# Nanobody against an ACT domain-containing protein from Peptoniphilus

The target is an ACT domain-containing protein from Peptoniphilus, possibly one domain of it. The binder is a nanobody of 117 residues. Both are numbered sequentially along the chain shown, not by an antibody scheme. The structures and the changes in binding described here are all computed; none has been measured.

Target sequence: MKAVINIVGKDKVGIVHKSTGLLVKYGINIVDINQTIIDGYFNMIMIVDISKMSGSFDDLIHDYGKLEREIEVKIKVMHEDIFNAMHII

Starting binder sequence: QVQLVESGGGLVQAGGSLRLSCAASGIPFKLVAMAWYRQDPGKQRALVARILLSVLTKYDDSVKGRFTISRDNAKNTVHLQMNSLKPEDTAVYYCNAFDLQYEENYWGQGTQVTVSS

Modelled complex:
């Protein structure tokens, strides 16, 4: 069971540290990760394993919502079921 | 300009194999989801396989165990290895790229796959 986390924002110290810190809080491992700078903005995608996470997925979403506001970035958190059910037209 | 160019389609006997390739340009390839869709006459495009990064894959149930999606980030290409082909696999196959940041889709021109009895 996996989730996709996409983080986009102006590059600043601590984005990676703070975003992965939430994963540590819930005991979540990163399965795969890629990042680049696009038009002066940091863009990162993480695939994480939520199979054995402590707490709930809703709690994780809530915490990323708080981080999004705290460090002024955009964060999308998507359960793999939502990603897999996407219909692209 | 974003471009997706498919190749590798054609005519093959049932039980045979084909390998589709899609070359992508003008996108941050390693940060987009890549997929193969098929379209039958008069129907909407249907997902065959999708891959995000190197590990998150989804296959339509009808192709599991027969088709394999893979990507090569060094060459900006995605592939669909199609084994044990059946006549019902006959369709136009489209390469798709989905940018999660902008929630935008890009499509190739399609490549015909025809599987004869």
């Amino acid at each position: 069971m996996k989730a996709v986390i996409n983080i986009v924002g102006k590059d600043k110290v601590g984005i990676v540290h703070k975003s992965t810190g939430l994963l540590v809080k819930y005991g979540i491992n990163i399965v795969d990760i890629n990042q680049t700078i696009i038009d002066g903005y940091f863009n990162m995608i993480m695939i994480v394993d939520i199979s054995k996470m402590s707490g709930s997925f809703d709690d994780l979403i809530h915490d990323y919502g708080k981080l999004e506001r705290e460090i002024e970035v955009k964060i999308k958190v998507m359960h793999e079921d939502i990603f897999n059910a996407m219909h692209i037209i | 300009q974003v471009q997706l160019v498919e190749s590798g389609g054609g005519l093959v006997q049932a039980g045979g194999s084909l390998r589709l390739s899609c070359a992508a340009s003008g996108i941050p390839f390693k940060l987009v989801a890549m997929a193969w869709y098929r379209q039958d006459p008069g129907k909407q495009r249907a997902l065959v396989a999708r891959i995000l990064l190197s590990v998150l894959t989804k296959y339509d149930d009808s192709v599991k165990g027969r088709f394999t999606i893979s990507r090569d980030n060094a060459k900006n290409t995605v592939h669909l290895q199609m084994n044990s082909l059946k006549p019902e696999d006959t369709a136009v196959y489209y390469c798709n790229a989905f940018d999660l940041q902008y929630e935008e889709n890009y499509w190739g021109q399609g490549t015909q796959v025809t599987v004869s009895s």

The starting design lies across the target's strands and reaches its last helix and C-terminal tail. In CDR1, L31 packs on the target's N34, T36, N43 and I45. In CDR2, L52 and L53 rest on strand residues including I45 and I47, and R50 reaches F83 and M86. In CDR3, F98 covers M86 and I88, while E103 forms a salt bridge with K76.

Each variant below is compared with the template, the best design so far. A variant replaces the template only if it is predicted to bind better.

## L31T and Y102D

This variant changes L to T at position 31 (CDR1) and Y to D at position 102 (CDR3). L31 packs on the target's N34, T36, N43 and I45; Y102 only grazes D39. In comparison to the template, the double variant shows a predicted loss of affinity, so the template stays. T31 gains an H-bond to N43 but keeps packing only on N43 and I45, and D102 has no steady contact. The smaller greasy surface at 31 may contribute, though the two mutations are not separated.

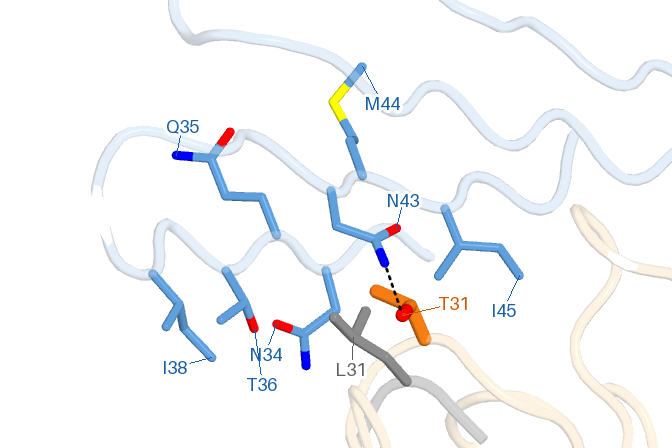
L31T beside the target's N34, T36, N43 and I45, with the old side chain gray, the new one orange and the target's residues blue. The close-ups each come from a single predicted structure, whose polar contacts are dashed; the discussion ignores those that don't recur across predictions.

## F98W and E103G

Both mutations are in CDR3: F to W at position 98 and E to G at position 103. F98 packs on the target's M86 and I88, and E103 forms a salt bridge with K76. Together they seem to diminish predicted affinity, and the template is kept. W98 shifts to F83 and M86, leaving I88, while G103 touches nothing steadily. Glycine has no charge to offer K76, which is a likely part of the cost, but the pair can't be split.

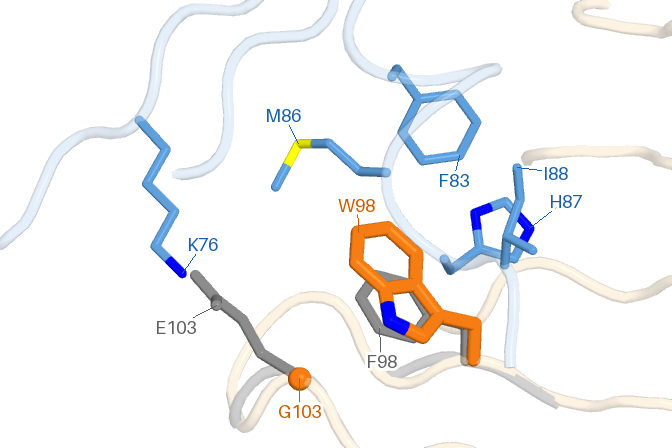
F98W and E103G near the target's K76, F83, M86 and I88.

## N96H and Q101S

Here N becomes H at position 96 and Q becomes S at position 101, both in CDR3. N96 makes only slight contact with the target's I88. Q101 packs on V8, and H-bonds to N43 through its side chain and to K76 through its backbone. If both mutations are engineered in, the target is expected to find the binder a tighter partner, and this variant becomes the template. S101 H-bonds to both N6 and N43 and keeps the backbone bond to K76, while H96 only brushes H87. A small polar side chain seems to suit the two asparagines, though H96 may share the credit.

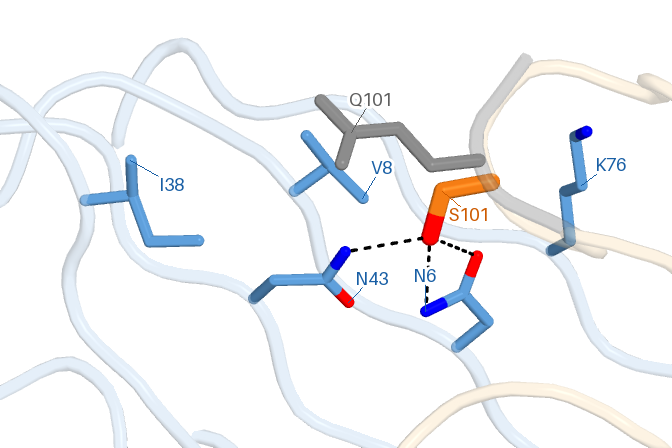
Q101S among the target's N6, V8, N43 and K76.

## K30Y

This single mutation is K to Y at position 30 in CDR1. K30 packs on the target's N34, and its side chain H-bonds to the backbone of Q35. In this model, K30Y appears to leave the binder worse at binding the target, so the template is unchanged. Y30 still packs on N34 but loses the bond to Q35. That lost polar contact is the likeliest reason.

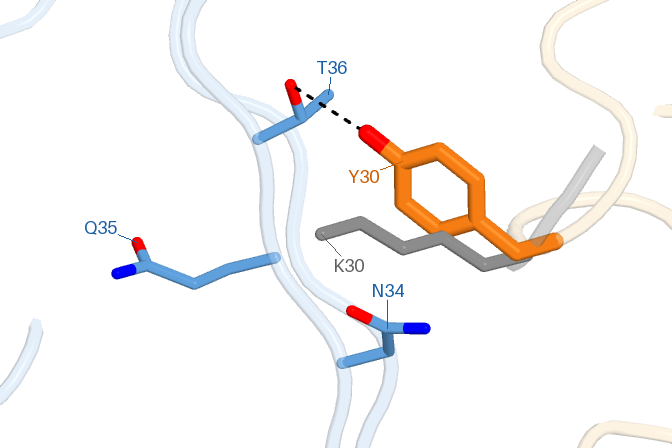
K30Y beside the target's N34, Q35 and T36.

## R50Y

R to Y at position 50 changes a long, charged CDR2 side chain. R50 packs on the target's F83 and H87, and H-bonds to H87 and to the backbone of N84. In silico, the R50Y variant's affinity declines relative to the template, which is retained. Y50 packs on I82, F83 and M86 and H-bonds to the backbone of E80 and I82, so it is far from idle. However, L52 and L56 both lose their packing on F83, and that disturbance of greasy neighbors may outweigh the new contacts.

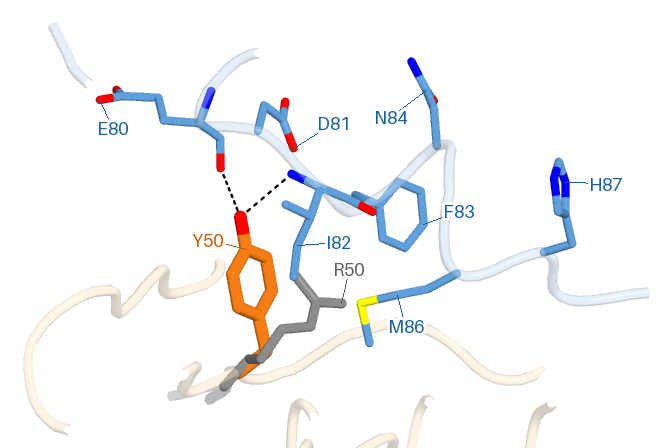
R50Y near the target's E80, I82, F83, N84, M86 and H87.

## V55T

V to T at position 55 swaps a greasy CDR2 side chain for a polar one of similar size. V55 packs on the target's V31, D32 and I47. In comparison to the template, the V55T variant shows a predicted gain in affinity and becomes the new template. T55 H-bonds to D32 through both its side chain and its backbone, and packs on D32, giving up V31 and I47. A hydroxyl probably suits the charged D32 better than a purely greasy side chain does.

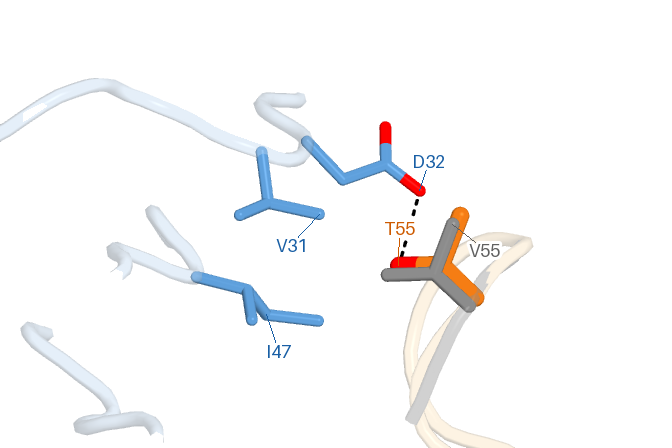
V55T beside the target's V31, D32 and I47.

## L100M and N105I

Two CDR3 mutations come together: L to M at position 100 and N to I at position 105. L100 packs on the target's N6, M78, F83 and M86, with a backbone H-bond to K76; N105 barely meets I88. The pair seems to enhance predicted affinity, and this variant becomes the template. M100 packs on V4, N6, I45, M78 and F83 and keeps the backbone bond, while I105 packs on I88 and I89. Added greasy contact is the likely reason, but the model does not show which mutation matters more.

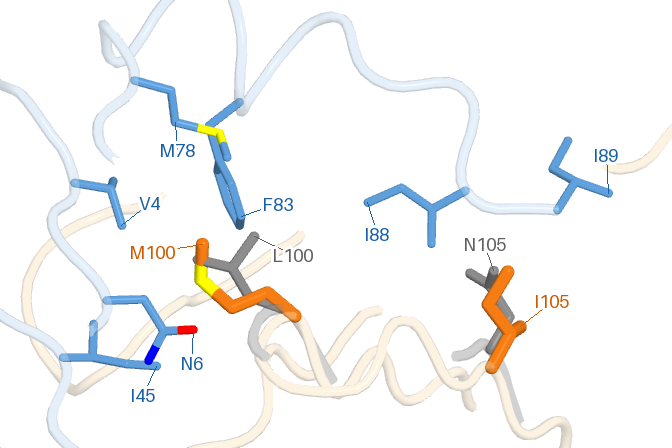
L100M and N105I against the target's V4, N6, I45, M78, F83, I88 and I89.

## Y102W

Y to W at position 102 enlarges an aromatic side chain in CDR3. Y102 packs on the target's V8. If Y102W is engineered into this binder, the target is expected to find it an unchanged partner, and the template stays. W102 also packs on V8. One aromatic ring system appears to do the job of the other here.

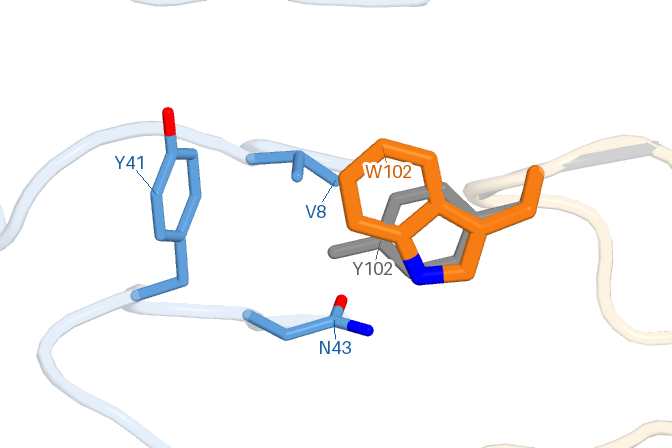
Y102W near the target's V8, Y41 and N43.

## L52Y and L53V

Neighboring CDR2 leucines change here, L to Y at position 52 and L to V at position 53. L52 packs on the target's V4, I45 and F83; L53 packs on D32, I33, N34, I45 and I47. In this model, the pair appears to leave the binder far worse at binding the target, and the template is kept. Y52 packs on I47 and F83 and H-bonds to E80, but leaves V4 and I45. V53 keeps most of its contacts except I47. The whole pose shifts and T55 loses its side-chain bond to D32. The bulkier, more polar Y52 may fit poorly, but the mutations are not separated.

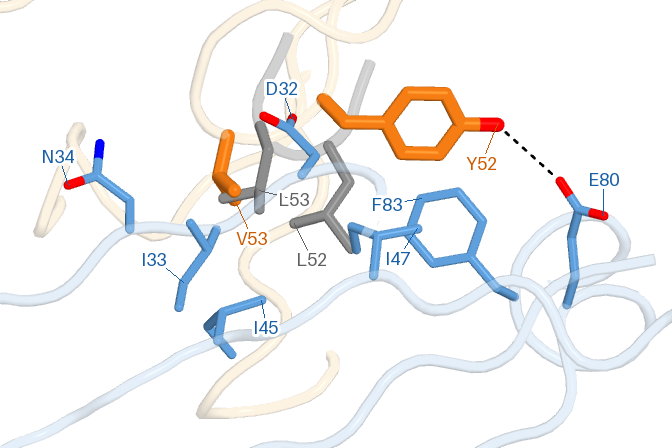
L52Y and L53V around the target's D32, I33, N34, I45, I47, E80 and F83.

## L52G

L to G at position 52 removes a whole side chain, the one that packs on the target's V4, I45 and F83. In silico, the L52G variant's affinity falls far below that of the template, which stays. The model does not settle on a reliable placement for this variant, so there are no new contacts to interpret. Losing the greasy side chain is the plausible cause.

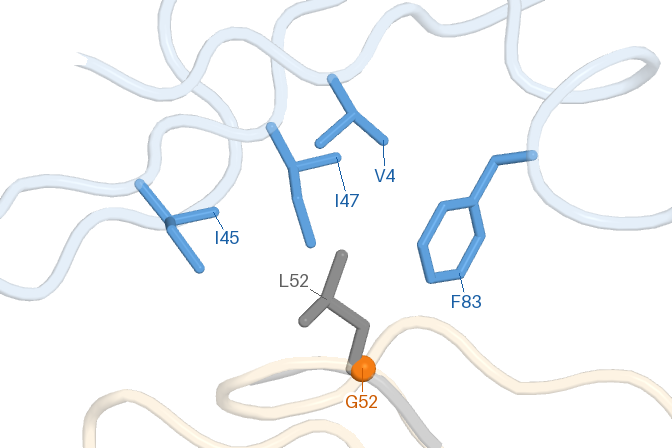
L52G laid onto the earlier design's pose, with the target's V4, I45, I47 and F83.

## S54R

S to R at position 54 puts a positive charge in CDR2. S54 H-bonds to the target's D32 through both backbone and side chain. In comparison to the template, the S54R variant shows no predicted change in affinity, so nothing is carried forward. R54 keeps the backbone bond and adds a salt bridge with D32, while L56 loses its packing on E80. The new charge pairing may simply be offset by what is lost.

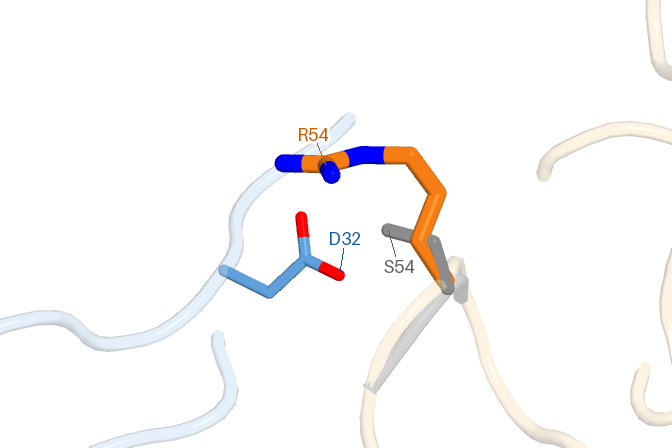
S54R beside the target's D32.

## S54D

The same serine now changes to a negatively charged residue, S to D at position 54. It starts from the same two kinds of H-bond to the target's D32. S54D seems to leave predicted affinity intact, and the template remains. D54 keeps the backbone bond although its charge sits close to the like charge of D32. R50 also gains an H-bond to the backbone of M86, which may help offset the repulsion.

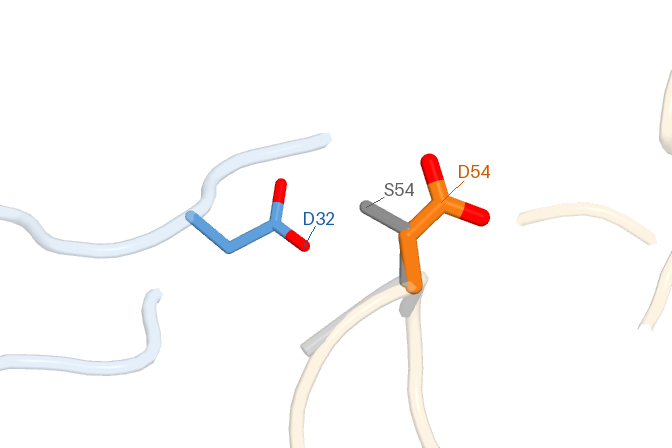
S54D beside the target's D32.

## L52T and S54T

Two CDR2 positions become threonine: L to T at position 52 and S to T at position 54. L52 packs on the target's V4, I45 and F83, and S54 H-bonds to D32. If both are engineered in, the target is expected to find the binder a much looser partner; the template stays. T52 packs only on F83, and T54 turns from D32 to I47 and E80. The smaller, more polar T52 is a likely contributor, but the result belongs to the pair.

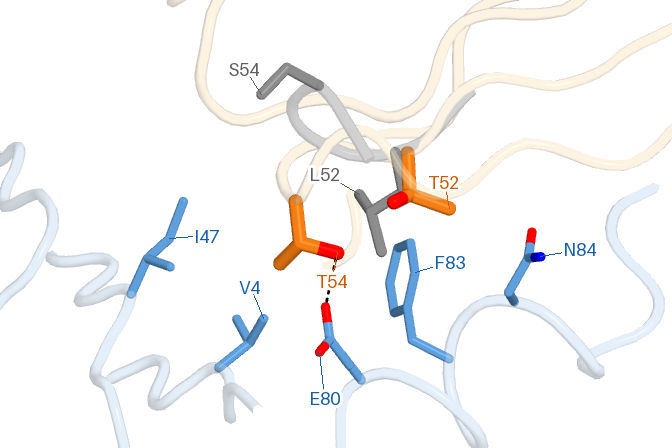
L52T and S54T near the target's V4, I47, E80, F83 and N84, with the old binder laid onto the new pose.

## P28R and F98L

This variant joins P to R at position 28 (CDR1) with F to L at position 98 (CDR3). P28 packs on the target's I38, and F98 on M86 and I88. In this model, the pair appears to leave the binder far worse at binding the target, so the template holds. R28 still packs on I38, but L98 has only a faint contact with M86. Losing the aromatic ring's broad surface may explain part of the drop, with R28's share unknown.

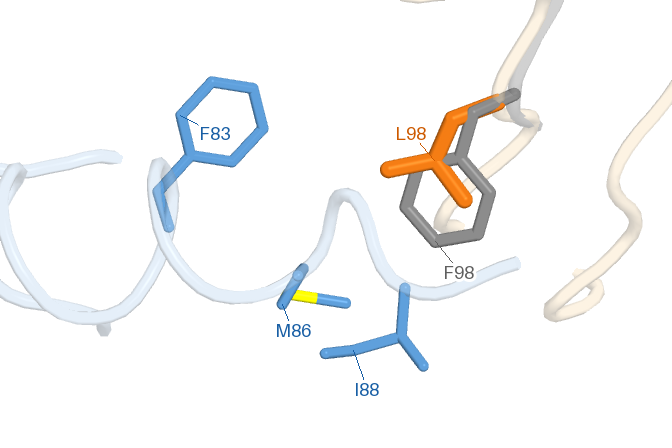
F98L near the target's F83, M86 and I88.

## K30L and Y102H

K to L at position 30 (CDR1) is paired with Y to H at position 102 (CDR3). K30 packs on the target's N34 and H-bonds to the backbone of Q35; Y102 packs on V8. In silico, this variant's affinity declines sharply relative to the template, which is retained. L30 keeps N34 but cannot H-bond through its side chain, and H102 finds no steady contact. Both losses could matter, and the model does not divide them.

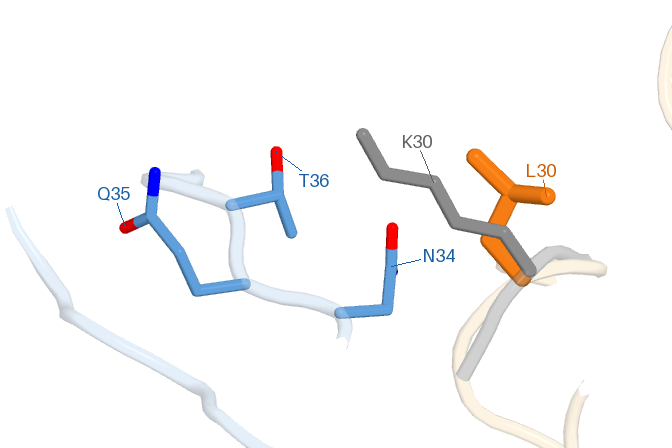
K30L beside the target's N34, Q35 and T36.

## L53F and F98H

L becomes F at position 53 (CDR2), and F becomes H at position 98 (CDR3). L53 packs on the target's D32, I33, N34, I45 and I47; F98 packs on M86 and I88. In comparison to the template, the double variant shows a predicted loss of affinity and is not carried forward. F53 keeps every one of its partners, but S54 and T55 lose their backbone bonds to D32. H98 retains only I88. The larger F53 may crowd its neighbors, though H98 could be equally to blame.

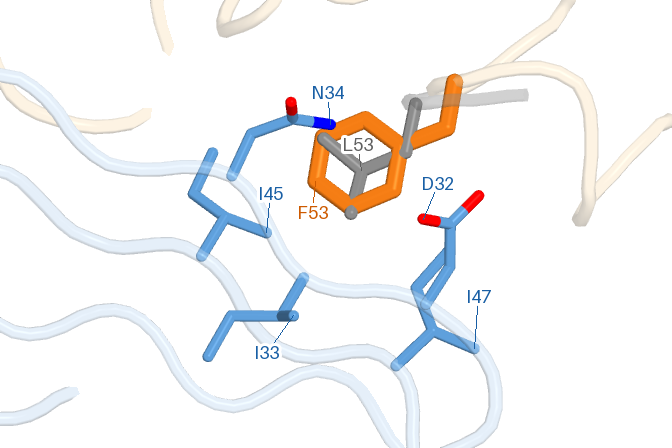
L53F among the target's D32, I33, N34, I45 and I47.

## L52I and Y102W

L to I at position 52 (CDR2) is combined with Y to W at position 102 (CDR3). L52 packs on the target's V4, I45 and F83, and Y102 on V8. The pair seems to diminish predicted affinity, leaving the template in place. I52 packs on I47 and F83 instead, while W102 stays on V8. Since Y102W alone is predicted to be neutral, L52I is the likelier source of the loss: even a leucine-sized greasy side chain of different shape does not hold the same contacts.

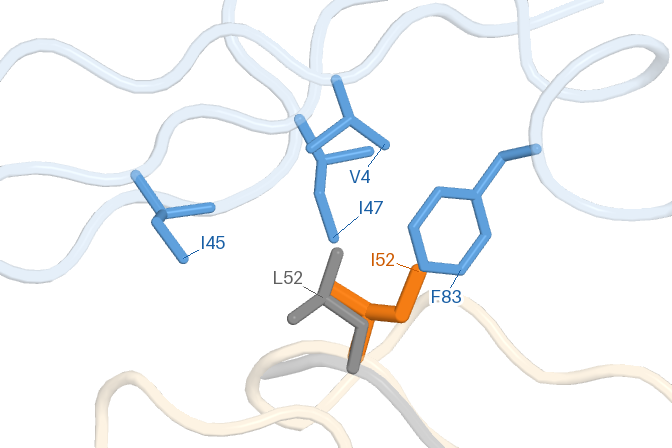
L52I near the target's V4, I45, I47 and F83.

## L53T and I105L

L to T at position 53 (CDR2) joins I to L at position 105 (CDR3). L53 packs on the target's D32, I33, N34, I45 and I47, and I105 on I88 and I89. If both are engineered in, the target is expected to find the binder a looser partner, so the template stays. T53 H-bonds to D32 but packs only on D32 and I47, and L105 keeps I88 alone. Reduced greasy contact at both positions is a reasonable explanation.

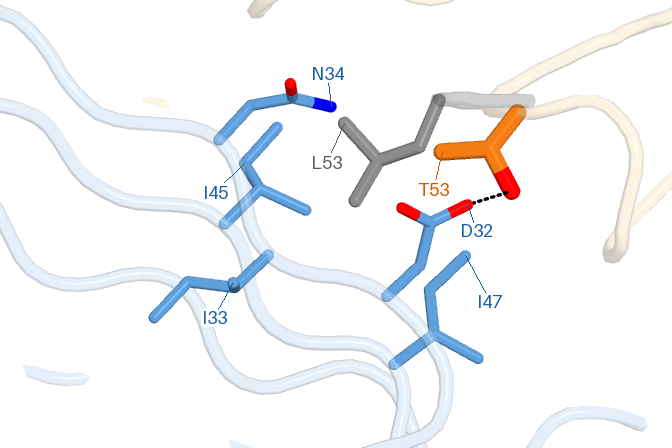
L53T among the target's D32, I33, N34, I45 and I47.

## A33L and L56G

A to L at position 33 (CDR1) enlarges one side chain, and L to G at position 56 (CDR2) removes another. A33 makes slight contact with the target's F83; L56 packs on I47, E80 and F83. In this model, the pair appears to leave the binder worse at binding the target, and the template is unchanged. L33 packs on V4 and F83, but G56 touches nothing steadily, L52 loses V4, and the pose shifts. The lost side chain at 56 may be to blame, though L33 could also be pushing the binder out of place.

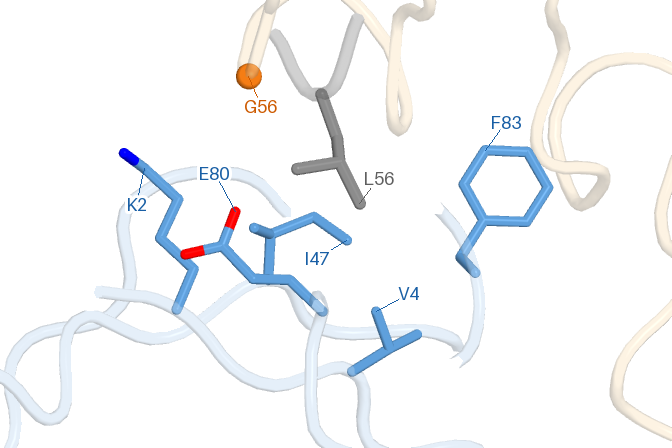
L56G near the target's K2, V4, I47, E80 and F83.

## The final design

The best design is the template set by L100M and N105I. It differs from the start by V55T, N96H, L100M, Q101S and N105I, and its predicted affinity is far better than the starting design's.

Final binder sequence: QVQLVESGGGLVQAGGSLRLSCAASGIPFKLVAMAWYRQDPGKQRALVARILLSTLTKYDDSVKGRFTISRDNAKNTVHLQMNSLKPEDTAVYYCHAFDMSYEEIYWGQGTQVTVSS

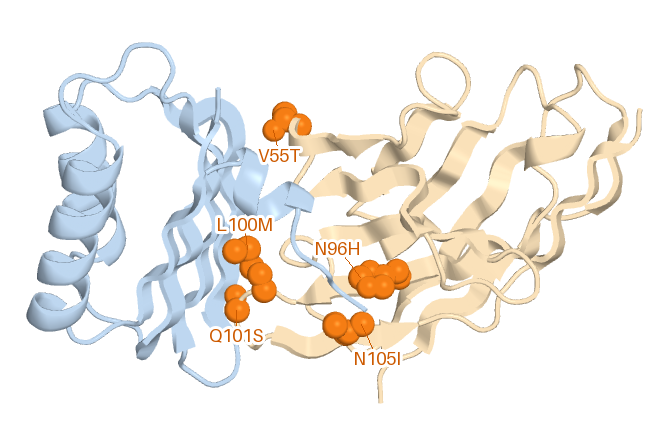
The whole final complex, with the target pale blue, the binder pale orange, and the side chains that differ from the start shown as orange spheres.

## What this target wants from a binder

The predictions favor a greasy center framed by well-placed polar contacts. Position 52 gives the clearest lesson: leucine packs on the target's V4, I45 and F83, and G, Y, T and I all lose ground there, though only G was tried alone. Leucine also looks best at 53, where V, F and T appear only in losing pairs. M100 and I105 extend the greasy contact toward M78, I88 and I89, and arrived together.

Position 98 favors phenylalanine, which covers both M86 and I88; W, L and H each lose at least one of these, always alongside another mutation. At 102, Y and W are interchangeable, while D and H appear only in losing pairs.

Around D32, threonine at 55 is favored by a test of its own. Position 54 is tolerant: R and D both leave predicted affinity unchanged, so adding charge there is no clear route to improvement. Lysine at 30 is worth keeping for its H-bond to the backbone of Q35, which both Y and L lose. Arginine at 50 is also favored over tyrosine. Serine at 101 suits N6 and N43, with some credit possibly due to H96, and E103 offers K76 an opposite charge.

What to avoid, on these predictions, is trimming or reshaping the leucines of CDR2, or trading the K30 and R50 side chains for aromatic ones. A new contact is not enough by itself: several variants gain an H-bond and are still predicted to bind less well.